# Designing a minibinder against a PadR family regulator

How does a small helical protein grip a surface that mixes tyrosine rings, prolines, glycines and lysines? Rings and prolines offer nonpolar contact, glycines leave backbone exposed, and lysines bring positive charge. This is the problem posed by our target, a PadR family transcriptional regulator from Pseudomonadota. All structures and binding changes here come from computation, not laboratory measurement.

Target sequence: MMRRMCRQHTQKHARRDDEWGMGRSPGRGRERLFEAGALRLVILHLLQERPRHGYEIIKAIQELTGGTYSPSPGVIYPSLTLLEEMGQVVISEQAGKKQYTLTTAGIQALTDQEEAIQRILHKLQGIGSKADARRLPELQRPMQNLKMALQLRLEKGDITPDILHKIVDALDQATITIERS

Starting 69-residue binder: SEEFLKAAFATFEILKEILLKRARRLGDKRMEKYIEEKFKEAERLVRKNADDKDVYEAWYEEFLDLVNQ

Predicted complex (target, then binder):
């Protein structure tokens, strides 16, 4: 939501409104992360690896995007219901939780959509690669400290050319250090 | 069970109030509406799927993550 745009983002951040519980965050107008039906194909792909509970599917999708996106339970569980109604998964109970298992029809749906699945997985991996550094908790505090320090300095006023150059030089040096890492 | 739902919804009320208090402090009316709608959706889905505790757990974790942001 807002977070994530639902997800992607966001807060940035921040934003959920389609089959994935996300979309272009309110007012963003950005491209949908996936084409229609893509979530169901990703679910089937994950179940091909092994049977899973719904929450395990949510976590697996989050991992595929490097933690930048997690589908809402409000999207996942209705999608699982639809897949079961289509005969593509079956439900068994295990320890008070429903476990979903791929059927022959579900396997056939994956086979019929092999190119679509590979395209979707590629998009998910690309998102994960780009977002991994932004998701590191160890980076969040220093970034917030930097933002606050800059904001407080600017509110103080009296920024001379010399002070501005010092600020720019500090940011440039940080950039060089990051690029060399 | 009715005992499970009662406990689940009591927990949701606590998490909802934490998030609403935050949104009100920030003056973010869109976030307030979003929070209200999300908990309503969660309660509906948990009630519909009371035989699958995984549904409650997934919503609990989503809301807990929001609280911890």
């Amino acid at each position: 939501m807002m977070r994530r745009m639902c997800r992607q983002h966001t807060q940035k951040h921040a934003r959920r409104d389609d089959e994935w519980g996300m979309g272009r965050s309110p007012g963003r107008g950005r491209e949908r992360l996936f084409e229609a039906g893509a979530l169901r194909l990703v679910i089937l792909h994950l179940l091909q690896e092994r049977p899973r509970h719904g929450y395990e599917i949510i976590k697996a999708i989050q991992e595929l995007t490097g933690g930048t996106y997690s589908p809402s339970p409000g999207v996942i569980y209705p999608s699982l219901t639809l897949l079961e109604e289509m005969g593509q998964v079956v439900i068994s109970e295990q320890a008070g939780k429903k476990q979903y298992t791929l059927t022959t029809a579900g396997i056939q749906a994956l086979t019929d959509q092999e190119e679509a699945i590979q395209r979707i997985l590629h998009k998910l991996q690309g998102i994960g690669s780009k977002a991994d550094a932004r998701r590191l908790p160890e980076l969040q505090r220093p970034m917030q400290n930097l933002k606050m320090a800059l904001q407080l300095r600017l509110e103080k006023g009296d920024i001379t050319p010399d002070i501005l150059h010092k600020i720019v030089d500090a940011l440039d040096q940080a950039t060089i250090t990051i690029e060399r890492s | 069970s009715e005992e499970f739902l009662k406990a689940a919804f009591a927990t949701f009320e606590i998490l909802k109030e934490i998030l609403l208090k935050r949104a009100r402090r920030l003056g973010d009316k869109r976030m307030e509406k979003y929070i209200e709608e999300k908990f309503k959706e969660a309660e509906r889905l948990v009630r519909k799927n009371a035989d699958d505790k995984d549904v409650y757990e997934a919503w609990y974790e989503e809301f807990l993550d929001l609280v911890n942001q």

Each step mutates the baseline, meaning the best binder so far.

## Around the target's tyrosines

Step 1 is Glu57→Arg, in binder helix 3, where the glutamate forms a salt bridge with target Lys97. Is complex formation favoured or disfavoured?

Prediction: neither, and the baseline stays. Arginine brings like charge near Lys97 but rests against target Tyr55 as the binder shifts. The salt bridge seems dispensable.

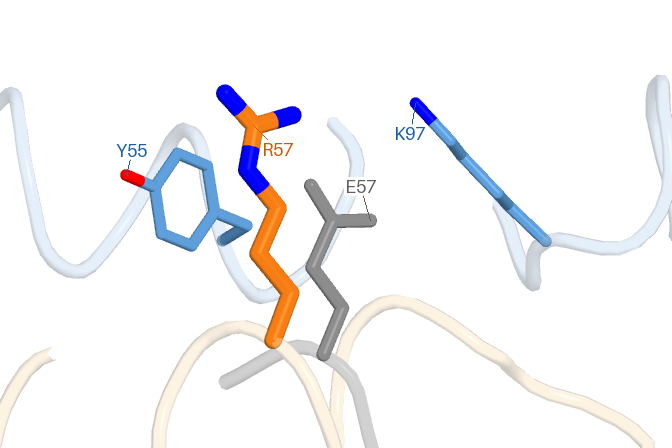
Glu57→Arg beside target Tyr55 and Lys97, with the old side chain gray, the new one orange and target residues blue. The close-ups each come from a single predicted structure, whose polar contacts are dashed; the text follows the consensus of the predictions, so the two can differ.

Step 2 pairs Leu45→Asn in helix 2 with Glu62→Ile in helix 3. The leucine lies against target Tyr77 and Pro78; the glutamate grazes target Ser72 and Pro73. Tighter or looser binding?

Prediction: much looser, so both are dropped. No reliable placement emerges. Polar asparagine may suit the ring surfaces poorly, though either mutation could be responsible.

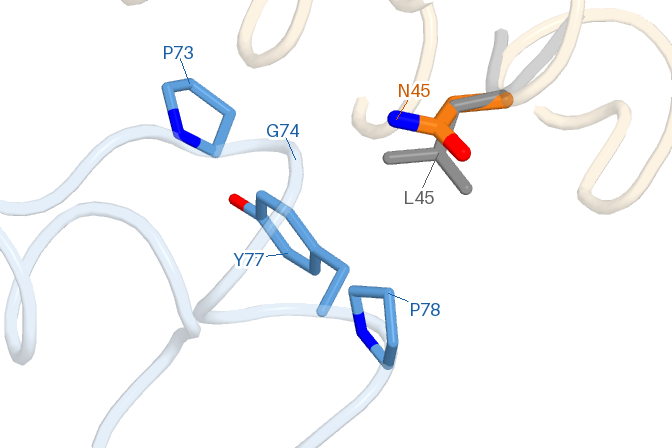
Leu45→Asn, overlaid on the earlier pose, near target Tyr77 and Pro78.

Step 3 combines Asp54→Glu and Glu61→Tyr in helix 3. The aspartate hydrogen-bonds to target Tyr77 and the backbone of target Gly54 and Tyr55; the glutamate touches Tyr55. Does this variant retain less affinity than the baseline?

Prediction: yes, far less, and it is discarded. Its binding position is uncertain. A longer acid might overshoot the backbone partners, but the added tyrosine could also contribute.

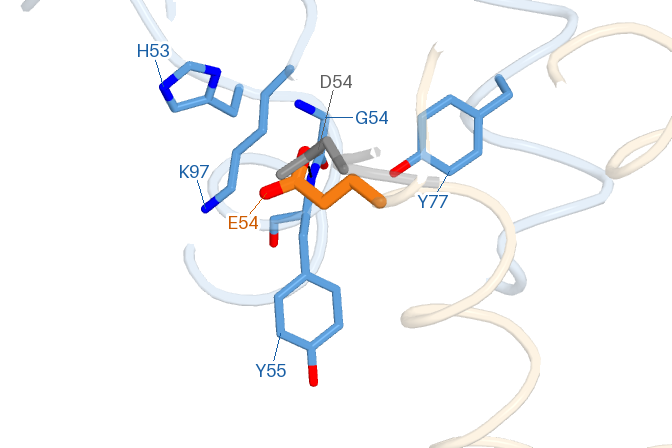
Asp54→Glu with target Gly54, Tyr55 and Tyr77.

Step 4 is Ala58→Leu, where helix 3 nestles among target Tyr55, Pro73 and Tyr77. Does it compromise recognition?

Prediction: yes, so alanine stays. Leucine keeps those neighbours and reaches target Ile58, but the binder adopts a different pose. The space probably cannot take extra bulk without displacing the helix.

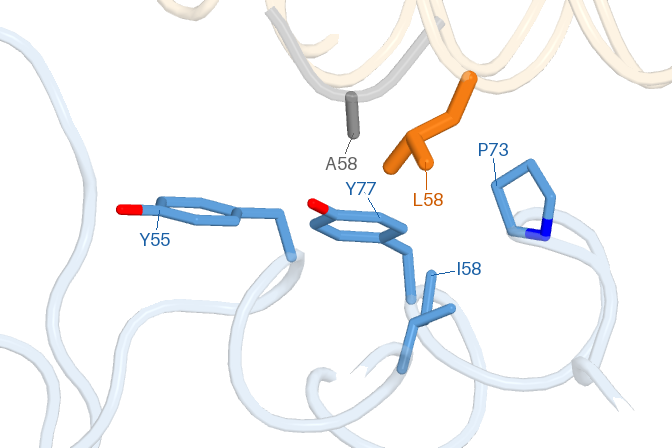
Ala58→Leu among target Tyr55, Ile58, Pro73 and Tyr77.

Step 5 joins Leu45→Ala to Asp52→Leu. The leucine covers target Tyr77 and Pro78, while the loop aspartate touches target Lys97 and hydrogen-bonds to the backbone of target Lys98. Would a colleague be right to expect poorer binding?

Prediction: yes, far poorer, and neither is kept. The complex cannot be modelled with confidence. Lost nonpolar cover, a lost hydrogen bond, or both could explain it.

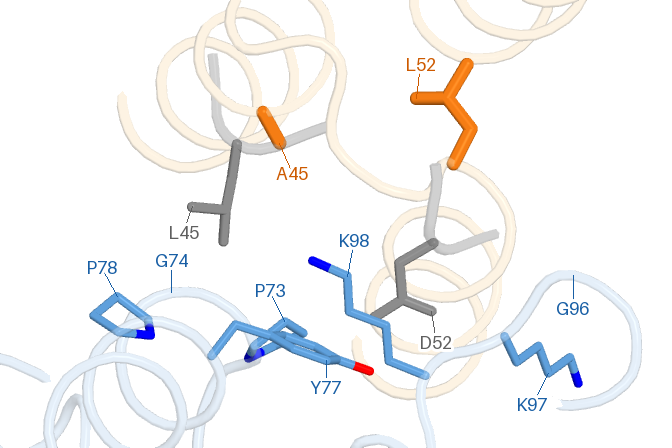
Asp52→Leu and Leu45→Ala, overlaid on the earlier pose, with target Tyr77, Pro78, Lys97 and Lys98.

## The proline patch and the lysine edge

Step 6 is Trp59→Phe, in helix 3, where the indole lies on target Pro73 and Gly74. Is complex formation favoured or disfavoured?

Prediction: favoured, giving a new baseline. Phenylalanine keeps both contacts. The binder shifts, its Glu62 gaining a hydrogen bond to target Ser72 while its Asp54 side chain loses one to target Tyr77. The smaller ring may allow better seating in this particular design.

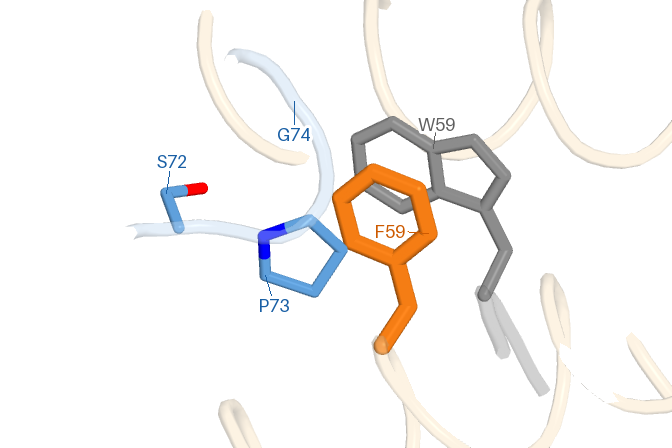
Trp59→Phe beside target Ser72, Pro73 and Gly74.

Step 7 makes Met31→Leu, Asp52→Glu, Lys53→Arg and Phe59→Tyr. In that order, the old residues touch target Met2, the Lys97–Lys98 pair, the Gly96 backbone, and Pro73 with Gly74. Tighter or looser binding?

Prediction: looser, so the baseline stands. Tyrosine hydrogen-bonds to the Gly74 backbone, but the other new residues make no lasting contact. Binder Asp51 and Asp54 also lose salt bridges to the target lysines. Loosening of this edge is a plausible cause.

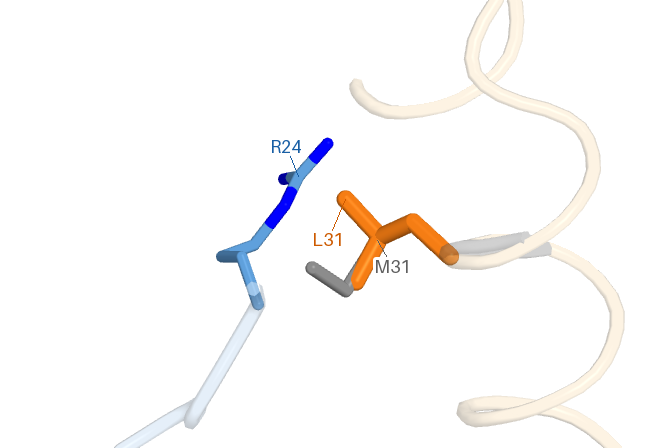
Met31→Leu near target Arg24, with the old binder overlaid on the new pose.

Step 8 makes Lys38→Glu, Asp54→Lys, Val55→Thr and Gln69→Arg. Lys38 hydrogen-bonds to target Ser72, Asp54 holds its backbone partners and now pairs with target Lys97, Val55 touches target Tyr77, and Gln69 has no regular partner. Does the variant retain less affinity?

Prediction: yes, far less, and all are dropped. No dependable arrangement appears. Lysine at 54 is a suspect, since it cannot accept hydrogen bonds and would repel Lys97, but its effect is not isolated.

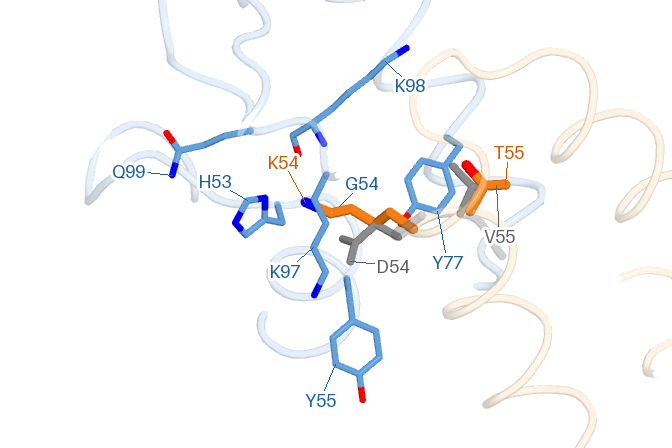
Asp54→Lys and Val55→Thr, overlaid on the earlier pose, with target Gly54, Tyr55, Tyr77 and Lys97.

Step 9 makes Glu17→Arg in helix 1, Glu41→Thr in helix 2, and Lys53→Leu and Glu61→His in helix 3. The first two lack steady partners. Lys53 bonds backbone to backbone with target Gly96; Glu61 hydrogen-bonds to target Tyr55 and pairs with target Lys59 and Lys147. Is recognition compromised?

Prediction: no, it improves, and all four enter the baseline. Leu53 keeps the backbone bond and leans on Gly96, His61 lies against Tyr55, Thr41 brushes target Gly74, and Arg17 stays free. Binder Asp54 regains its bond to target Tyr77 but loses its salt bridge. Closer fit may outweigh the lost charge pairs, though the credit is shared.

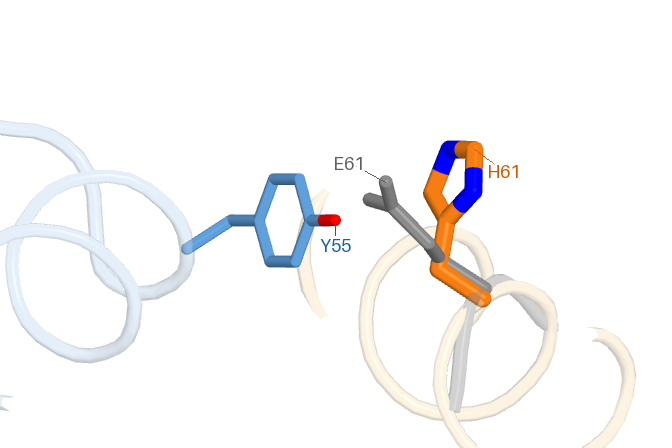
Glu61→His beside target Tyr55, with the old binder overlaid on the new pose.

Step 10 pairs Asp54→Glu with Gln69→Glu at the binder's C-terminus. The aspartate bonds to target Gly54, Tyr55 and Tyr77; the glutamine touches target Arg3. Is a colleague right to expect poorer binding?

Prediction: yes, much poorer, so both are rejected. Glu54 keeps the Tyr55 backbone bond but loses those to Gly54 and Tyr77, while Glu69 only skims target Ser25 and Pro26. Together with step 3, this suggests that side-chain length matters at 54, even with charge preserved.

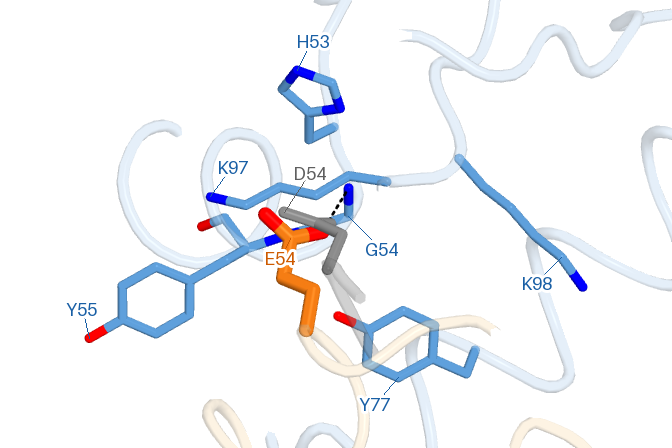
Asp54→Glu with target His53, Gly54, Tyr55, Tyr77 and Lys97.

## Around Ser72 and the target's N-terminal region

Step 11 is Tyr34→Phe, removing a hydroxyl from a helix 2 ring that touches target Met2. Is complex formation favoured or disfavoured?

Prediction: neither, and tyrosine stays. Phenylalanine finds no stable partner, suggesting that this peripheral contact contributes little.

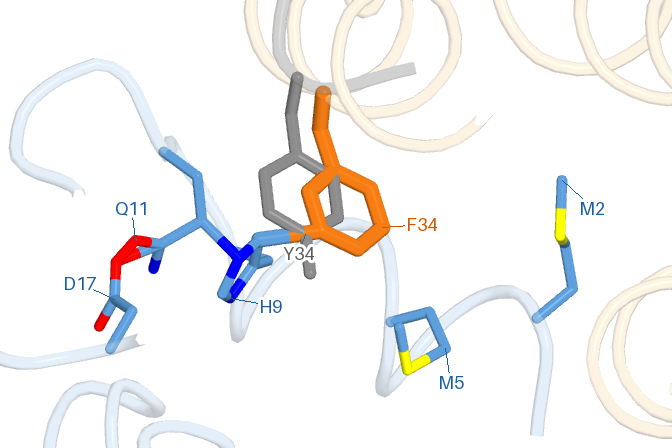
Tyr34→Phe with target Met2, Met5 and His9.

Step 12 combines Lys38→Glu and Glu62→Tyr. Both old residues hydrogen-bond to target Ser72, and the glutamate also touches target Pro73. Tighter or looser binding?

Prediction: tighter, and the pair joins the baseline. Glu38 still bonds to Ser72, whose hydroxyl can donate or accept. Tyr62 gives up the hydrogen bond but lies across Ser72 and Pro73. Aromatic rings often suit proline, which may help, although neither mutation is tested alone.

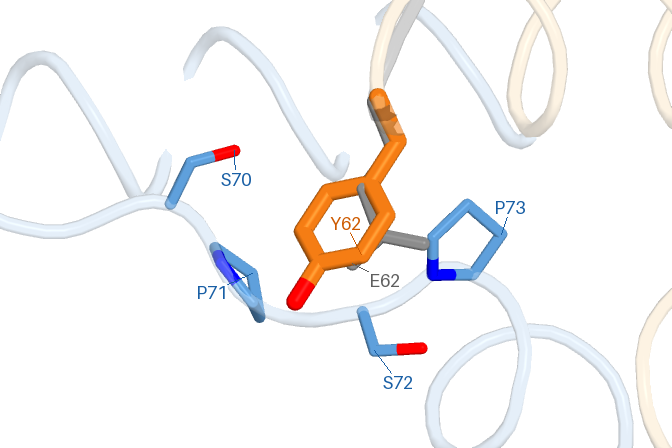
Glu62→Tyr by target Ser72 and Pro73, with the old binder overlaid on the new pose.

Step 13 makes Phe59→Trp and Tyr62→Phe. Both old rings touch target Pro73, the first also meeting Gly74 and the second Ser72. Does the variant retain less affinity?

Prediction: no, about the same, and the baseline is unchanged. The new rings keep the same partners. Phenylalanine's advantage in step 6 may depend on its surroundings, or these mutations may offset each other.

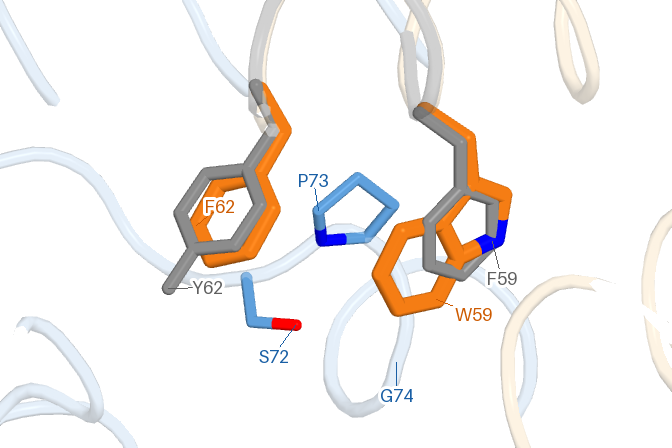
Tyr62→Phe and Phe59→Trp by target Ser72, Pro73 and Gly74, with the old binder overlaid on the new pose.

Step 14 makes Glu38→Ile, Asp51→Glu, Asp54→Asn and Phe59→Tyr. In that order, the old residues engage target Ser72, Lys98, the Gly54–Tyr55 backbone with Tyr77, and Pro73 with Gly74. Is recognition compromised?

Prediction: yes, severely, and none is kept. The binder's placement becomes unreliable. Asparagine matches aspartate's size but lacks its charge and trades an acceptor for a donor, which may matter, although the other mutations cloud the cause.

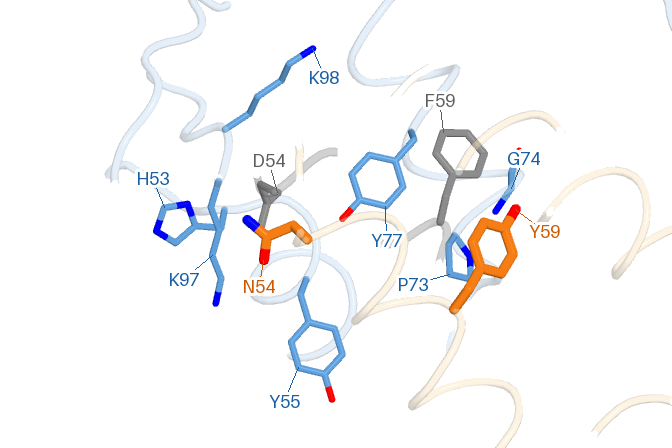
Asp54→Asn and Phe59→Tyr with target Tyr55, Pro73, Gly74 and Tyr77.

Step 15 is Met31→Arg, in helix 2, where methionine just brushes target Arg24. Is a colleague right to expect poorer binding?

Prediction: no, binding is comparable, and methionine stays. Arginine makes no persistent contact, so this position probably lies outside the main grip.

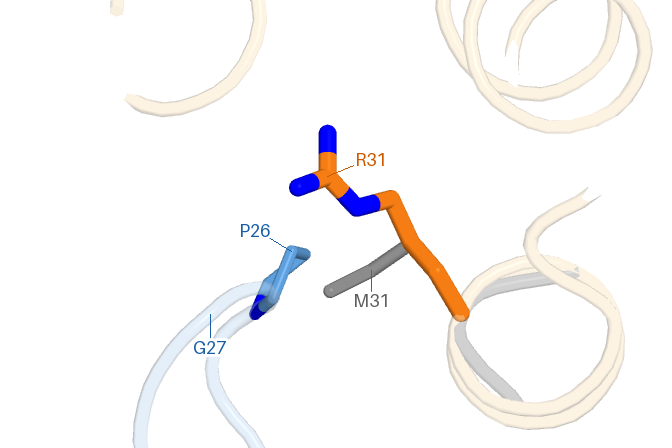
Met31→Arg near target Pro26 and Gly27, with the old binder overlaid on the new pose.

## What this target wants

The best design comes from step 12 and carries Glu17→Arg, Lys38→Glu, Glu41→Thr, Lys53→Leu, Trp59→Phe, Glu61→His and Glu62→Tyr. Its interface is confidently modelled, and it is predicted to bind far better than the start.

Final sequence: SEEFLKAAFATFEILKRILLKRARRLGDKRMEKYIEEEFKTAERLVRKNADDLDVYEAFYHYFLDLVNQ

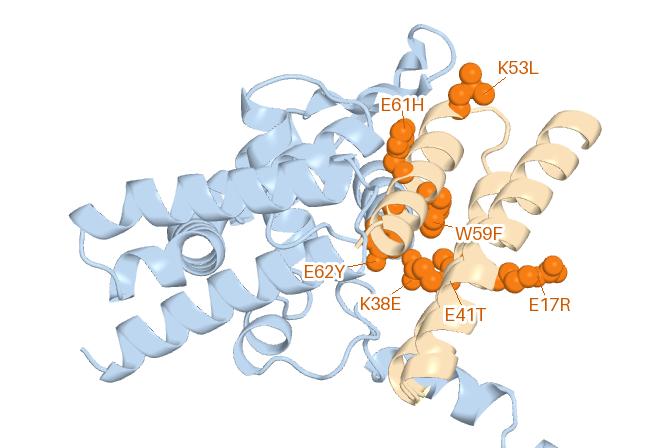
The final complex, with the target pale blue, the binder pale orange and side chains that differ from the start as orange spheres.

The predictions favour an interface carried by helix 3 and the loop before it. Binder Asp54 offers a short acid to the target's Gly54–Tyr55 backbone and Tyr77. Every variant replacing it fares far worse, though each carries other mutations. Binder Ala58 fits between the target's rings, and aromatic residues at binder positions 59 and 62 cover target Pro73.

Around this core, the favoured binder keeps nonpolar Leu45 over target Gly74 and Pro78, Val55 against target Tyr77, and His61 against target Tyr55. Its Asp51 and Asp52 face the target's lysines, and its Glu38 bonds to target Ser72. Binder positions 31, 34 and 57 tolerate the substitutions tried singly.

The predictions argue against enlarging binder position 58 and, less directly, against lengthening, neutralising or reversing the acid at 54, stripping nonpolar surface from 45, or disturbing the loop at 52.